# Reshaping a minibinder against a Verrucomicrobiae oxidoreductase

The target was an NAD(P)H-dependent oxidoreductase from Verrucomicrobiae.

Target sequence: MKFAILNTNLTPGGKPATLAETLASLFADAGHAVAPIHLGALDLPACDGHLCYQNAATISLTETLAAVDAILLVSPIYNYDLNAAAKNLIELTGNSWRGKAVGLVCLAGAHRSYLAPLAFLNSLAMDYRCLVSPRYVYVTRADFENGHELPREGEIHKRLRFLANEMPVLAEAAAKIATFERF

Starting minibinder: MDEKEKELEKIEIIFEILFKSVIEDMEKDAENHDVDPEELEEFKNQMKQIYKFQFEIIREKFS

Predicted starting complex, target first:
Amino acid sequence: MKFAILNTNLTPGGKPATLAETLASLFADAGHAVAPIHLGALDLPACDGHLCYQNAATISLTETLAAVDAILLVSPIYNYDLNAAAKNLIELTGNSWRGKAVGLVCLAGAHRSYLAPLAFLNSLAMDYRCLVSPRYVYVTRADFENGHELPREGEIHKRLRFLANEMPVLAEAAAKIATFERF
Amino acid sequence: MDEKEKELEKIEIIFEILFKSVIEDMEKDAENHDVDPEELEEFKNQMKQIYKFQFEIIREKFS
């Protein structure tokens, strides 16, 4: 199967990159194709409802997402939601998400924010009919060692492994459901 | 009962089993991350509601 690993943090490196890279390695080690995507490395426009859809980076990203079996989001939590880049991503590429299995990994800031992704998950499920993984991985700064290192024997690495093992099952379910739809 | 409904019931059972396993893990995760018990309960309830509506919406496509 093919999985997109979307890092929505706009700066390179850091804890979000560690999470995205760890998750990408888990899928690759299981024999899946991985499309790692860092939004900060793309020249995406802000969605204006018009010319943004003609932008080459928007078109390329939309085609990449349309071709994968499932999507994994890795996002910081900003203002009790995913970051603005994650929202812009959905506005730009939304049709390519339709019916996809989606898993979510969120990195909290300084404040408790466990409920932060609920609005985003609800939008994916209700608007795009995404099969949202029940395994939401909530990560805090305290889960890292030596700056940005994620302990291999830690609880977060274990939960990322569970997510990576579960997502192929969800992707197969999503593909099967897609054969039932009337147009 | 048509084959689409039988297949959807299998998928729904897979989600129920997965969600039960995740709920058990969420309680340990909440303790490790100092999550407010009321926030944890709200998250569980909202996720249950999301799955209920997902499968209702999927079934409506069969009728």

Every structure and every change in binding described here was computed, not measured.

## Around the binder's connecting loop

Relative to the starting design, asparagine in place of Leu40 gave an equivalent predicted binder. Leu40, early in the binder's second helix, had rested against the target's Tyr114. Asparagine only grazed that ring, while binder Asp29 gained a hydrogen bond to it, so the leucine seemed dispensable. The starting sequence remained the working design.

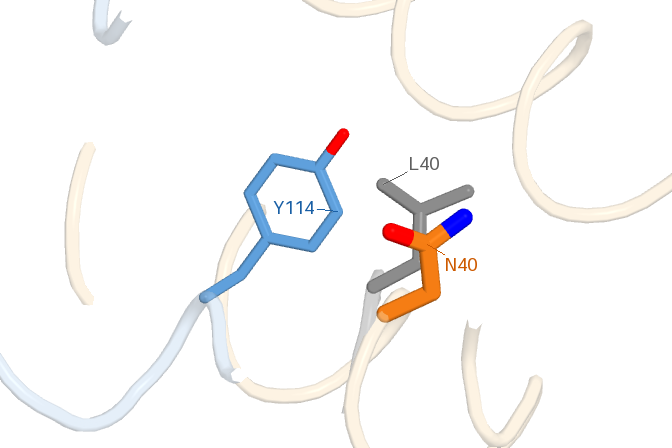
Asparagine in place of Leu40 near target Tyr114, with the old side chain gray, the new one orange and target residues blue. The close-ups each come from a single predicted structure, whose polar contacts are dashed; some don't hold up in repeat predictions, and the text doesn't count them.

Lysine in place of Ser21, together with methionine in place of Val35, helped predicted binding. Position 21, on the first helix, only brushed the target's Arg135 before and after, while position 35, in the loop, stayed against target Tyr114. Binder Asp29 and Asp34 took over from Asp36 in pairing with target Arg112, and Asp29 hydrogen-bonded to Tyr114. The loop may have settled more favorably, though neither swap could be credited alone. Both entered the working design.

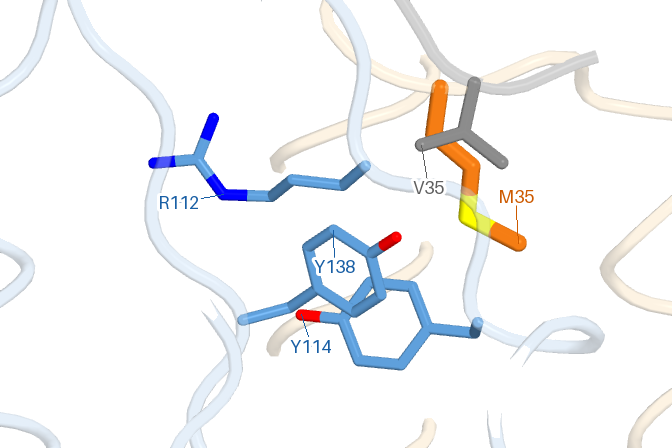
Methionine in place of Val35, with target Arg112, Tyr114 and Tyr138.

## Where the binder's two ends meet

With phenylalanine in place of Ile58, the modelled interaction was undermined. Ile58, late in the second helix, had touched the target's Ile177, and the ring reached Leu131 as well. Far away, however, the salt bridges from binder Asp29 and Asp34 to target Arg112 disappeared. The extra bulk may have shifted the binder, and isoleucine stayed.

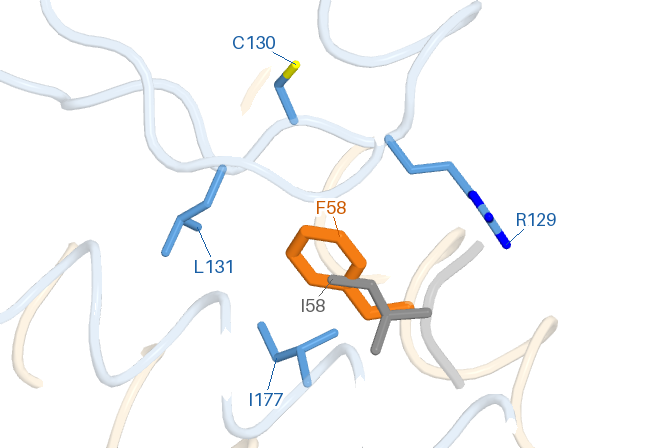
Phenylalanine in place of Ile58, with target Arg129, Cys130, Leu131 and Ile177.

Next came glycine in place of Glu7 and glutamate in place of Ile57: likely a far poorer binder than the working design. On the first helix, Glu7 had lain against the target's Lys176 and Phe180, forming a salt bridge with the lysine, whereas glycine scarcely reached Phe180. On the second helix, Glu57 gained a salt bridge to target Arg129 but gave up isoleucine's contact with Met126. Lost packing and glycine's tendency to loosen helices could both have contributed. Neither swap was kept.

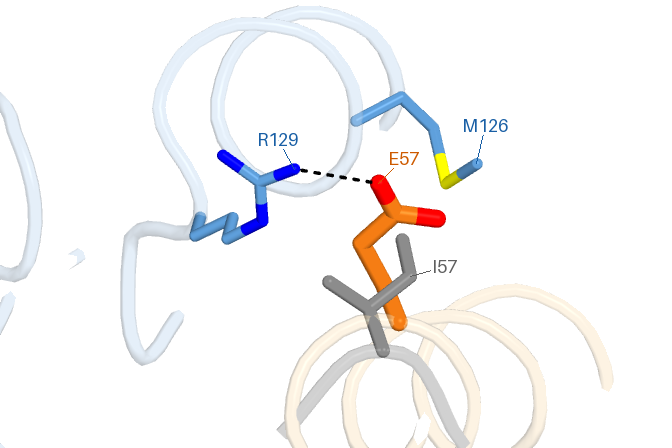
Glutamate in place of Ile57, with target Met126 and Arg129.

## Along the first helix

Against the working design, leucine in place of Phe15 made a poorer predicted binder. Phenylalanine had spanned the target's Leu131, Pro134 and Leu170, but leucine reached only Leu131. Hydrophobicity alone apparently was not enough without the ring's reach, so Phe15 was retained.

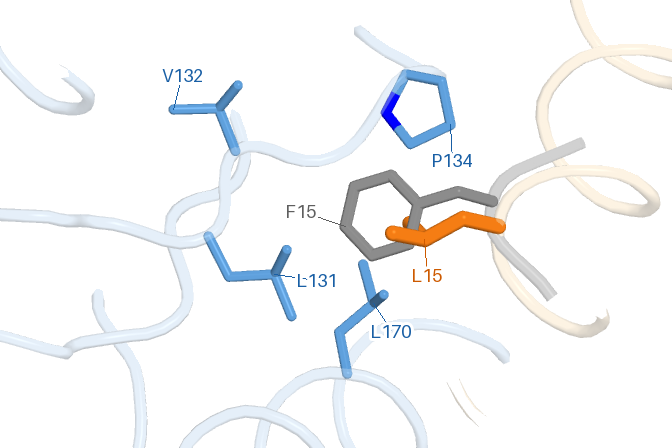
Leucine in place of Phe15, with target Leu131, Val132, Pro134 and Leu170.

Methionine in place of Glu7, combined with valine in place of Met26, was binding-neutral in the prediction. Met7 still lay against the target's Lys176 and Phe180, without the salt bridge, and Val26, later in the same helix, preserved the contact with target Tyr114. The charge at position 7 thus looked nonessential, although the swaps could have offset each other. The working design did not change.

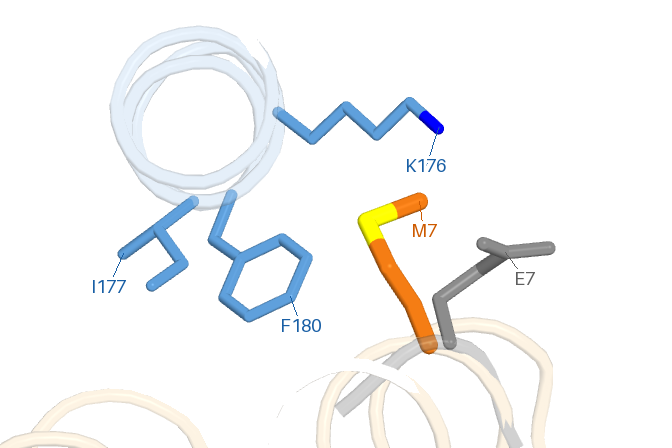
Methionine in place of Glu7, with target Lys176, Ile177 and Phe180.

With tryptophan in place of Ile14, the computed interaction weakened. Isoleucine had touched the target's Val169, and tryptophan extended to Leu170 too. Binder Leu18, one helical turn away, lost its own contact with Leu170, and Asp25 lost a backbone hydrogen bond with target Arg159. The large ring seemed to displace a useful neighbor, and it was dropped.

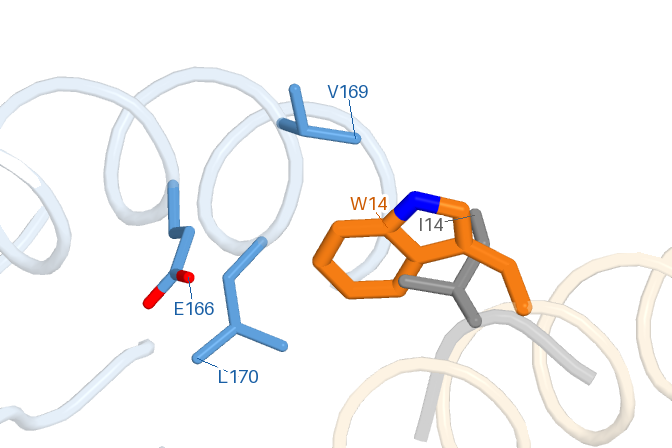
Tryptophan in place of Ile14, with target Glu166, Val169 and Leu170.

The next step put alanine in place of Leu8 and leucine in place of Phe15: probably a poorer binder than the working design. Shortening position 8 removed its contact with the target's Ile177, and Leu15 again missed Pro134 and Leu170. Binder Ile11 and Ile14 also slipped off target Ala173 and Val169, respectively. Since Leu15 had already been unfavorable alone, alanine's share was unclear. Both swaps were discarded.

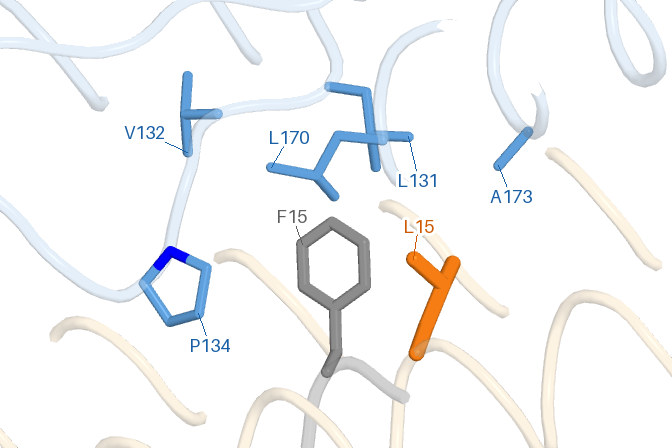
Leucine in place of Phe15, with target Leu131, Val132, Pro134, Leu170 and Ala173.

## The target's Arg112 to Leu118 stretch

Compared with the working design, phenylalanine in place of Glu42 yielded a poorer binder in the model. This second-helix position had touched the target's Leu115, and the ring added Leu118, seemingly a good chemical match. Elsewhere, binder Asp29 lost its salt bridge to target Arg112, and Asp25 its backbone hydrogen bond with Arg159. Those losses may have mattered, but the local contacts did not explain the result. Glu42 stayed.

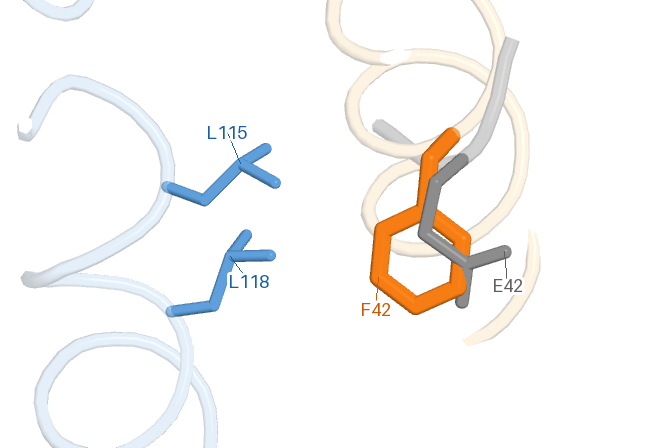
Phenylalanine in place of Glu42, with target Leu115 and Leu118.

For this binder, leucine in place of His33 was predicted to help binding. In the working design, the histidine at the end of the first helix had no stable partner on the target. Leucine nestled against the target's Arg112, Tyr114 and Tyr138 and made a backbone hydrogen bond with Arg112. That arginine also traded salt bridges with binder Asp29 and Asp34 for a pairing with Glu39. A nonpolar side chain plausibly suited the tyrosine rings and the arginine's hydrocarbon stem. Leu33 joined the working design.

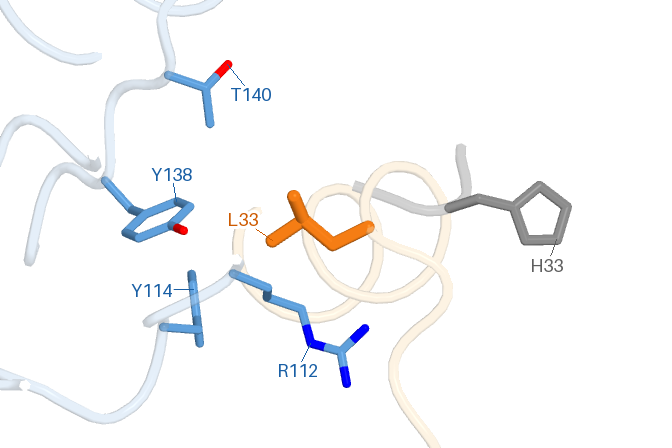
Leucine in place of His33, with target Arg112, Tyr114, Tyr138 and Thr140.

## The first helix's hydrophobic face

With arginine in place of Leu18, the predicted interaction was severely undermined. Leucine had sat among the target's Pro134, Glu166 and Leu170. Arginine left that site for Val169, which binder Ile14 stopped touching, and formed no salt bridge with Glu166. A long, charged side chain was probably ill suited to this largely nonpolar spot, and Leu18 remained.

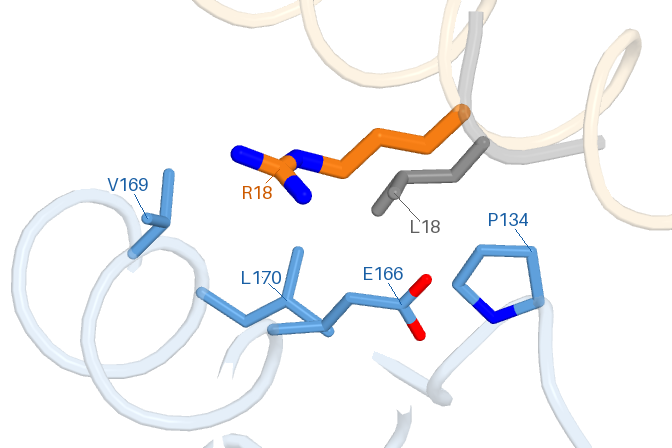
Arginine in place of Leu18, with target Pro134, Glu166, Val169 and Leu170.

Then came isoleucine in place of Glu7: likely a better binder than the working design. By this point the glutamate touched the target's Lys176 and Phe180 without a salt bridge. Isoleucine kept only Phe180, but binder Lys4 gained contact with target Phe183, and binder Phe62 with Ile177 and Glu181. The methionine tried here alongside Val26 had brought no net gain, so isoleucine's compact, branched shape may have mattered, letting both ends of the binder settle closer. Ile7 was carried forward.

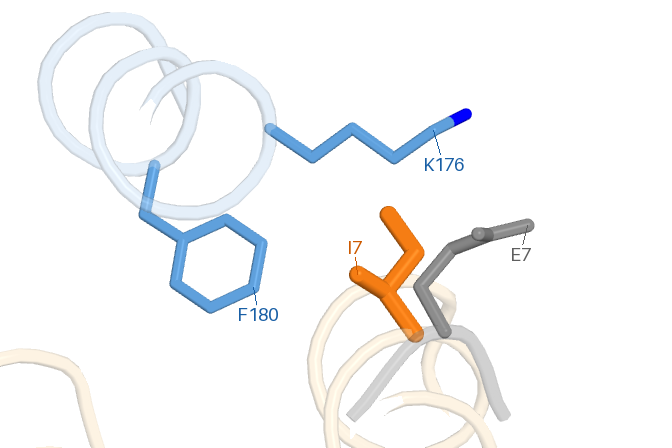
Isoleucine in place of Glu7, with target Lys176 and Phe180.

## Across the target's central surface

Relative to the working design, asparagine in place of Gln46 plus methionine in place of Gln54 made a much poorer predicted binder. Both positions lay on the second helix. Asn46 maintained contact with the target's Leu118. Met54 kept Leu131 and added Ala125, but could not reproduce glutamine's hydrogen bond to the backbone of target Val132. Leaving that backbone group unpartnered was a plausible cost, though the swaps were not separated. Both glutamines stayed.

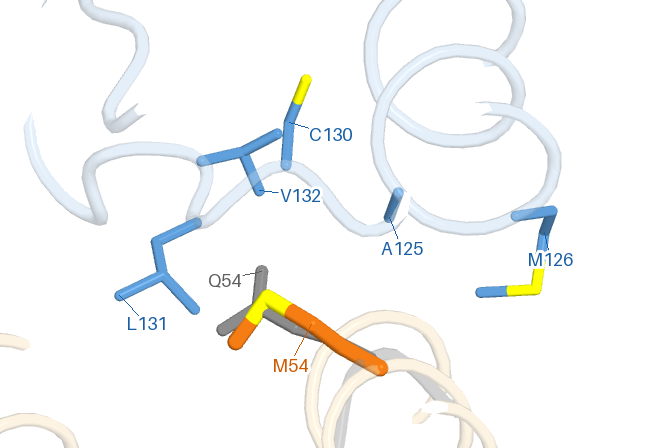
Methionine in place of Gln54, with target Ala125, Met126, Cys130, Leu131 and Val132.

Histidine in place of Met26, along with arginine in place of Lys61, left computed binding about the same. Met26 had by now only skimmed the target's Tyr114 and Pro134, whereas histidine hydrogen-bonded to Tyr114. Near the binder's C-terminus, Arg61 added a salt bridge to target Glu181 but, like lysine, sat close to the positively charged Arg129. The new polar bonds perhaps only repaid the cost of shedding water. Neither swap was adopted.

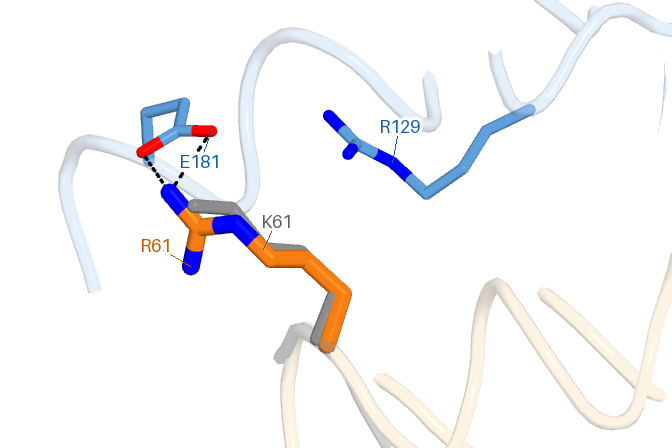
Arginine in place of Lys61, with target Arg129 and Glu181.

With tryptophan in place of Phe15 and methionine in place of Glu39, the modelled interaction was greatly weakened. Trp15 retained the target's Leu131 and Pro134 and hydrogen-bonded to the Val132 backbone, but lost Leu170. Binder Ile14 and Leu18 also came away from target Val169 and Pro134, respectively. At the start of the second helix, Met39 exchanged a salt bridge with target Arg112 and contact with Leu115 for contact with Tyr114. Crowding, the lost charge pair or both could have been responsible, and the pair was rejected.

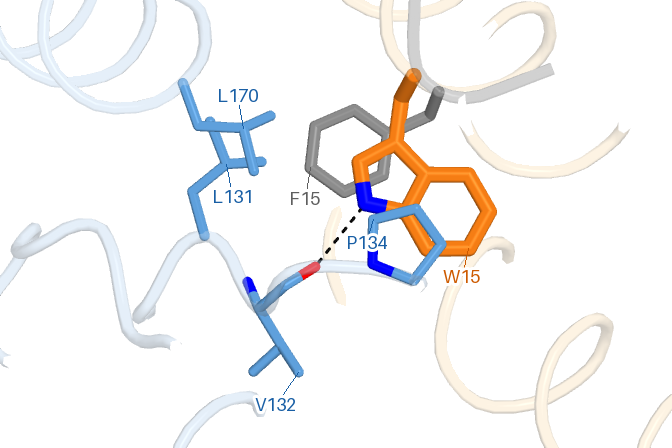
Tryptophan in place of Phe15, with target Leu131, Val132, Pro134 and Leu170.

## The full interface

The best design overall carried Ile7, Lys21, Leu33 and Met35. It was predicted to bind far better than the starting design, with a confidently modelled interface.

Final sequence: MDEKEKILEKIEIIFEILFKKVIEDMEKDAENLDMDPEELEEFKNQMKQIYKFQFEIIREKFS

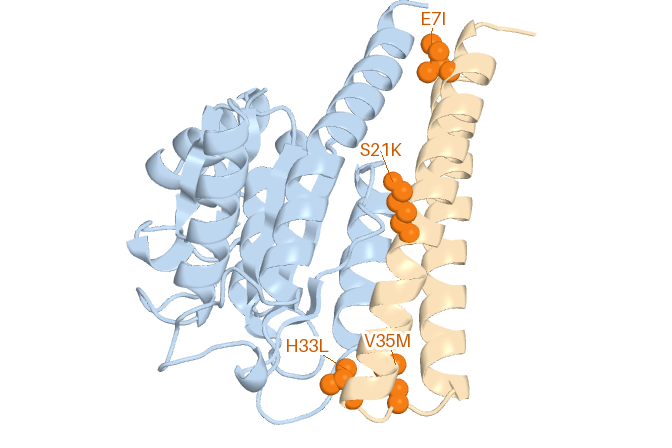
The final complex, with the target pale blue, the binder pale orange and side chains that differ from the start as orange spheres.

The predictions favored a closely fitted hydrophobic face on the binder's first helix: Phe15 across target Leu131, Pro134 and Leu170, Leu18 beside it, Ile14 on Val169, and Ile7 on Phe180. Around the loop, they favored nonpolar Leu33, accompanied by Met35, against target Arg112 and Tyr114. Binder Phe43 and Tyr51 also made extensive contacts, but were never varied.

The favored designs kept polar groups where the target offered partners: Gln54 and Tyr51 at the backbone of target Val132 and Ser133, Glu39 at Arg112, and Asp25 at Arg135 and Arg159. The evidence for these was less direct, since none was swapped alone.

The predictions argued against leucine at position 15, arginine at 18, and bulky aromatic rings at 14, 42 or 58. On this target, an added contact seemed worthwhile only when the rest of the interface still fitted around it.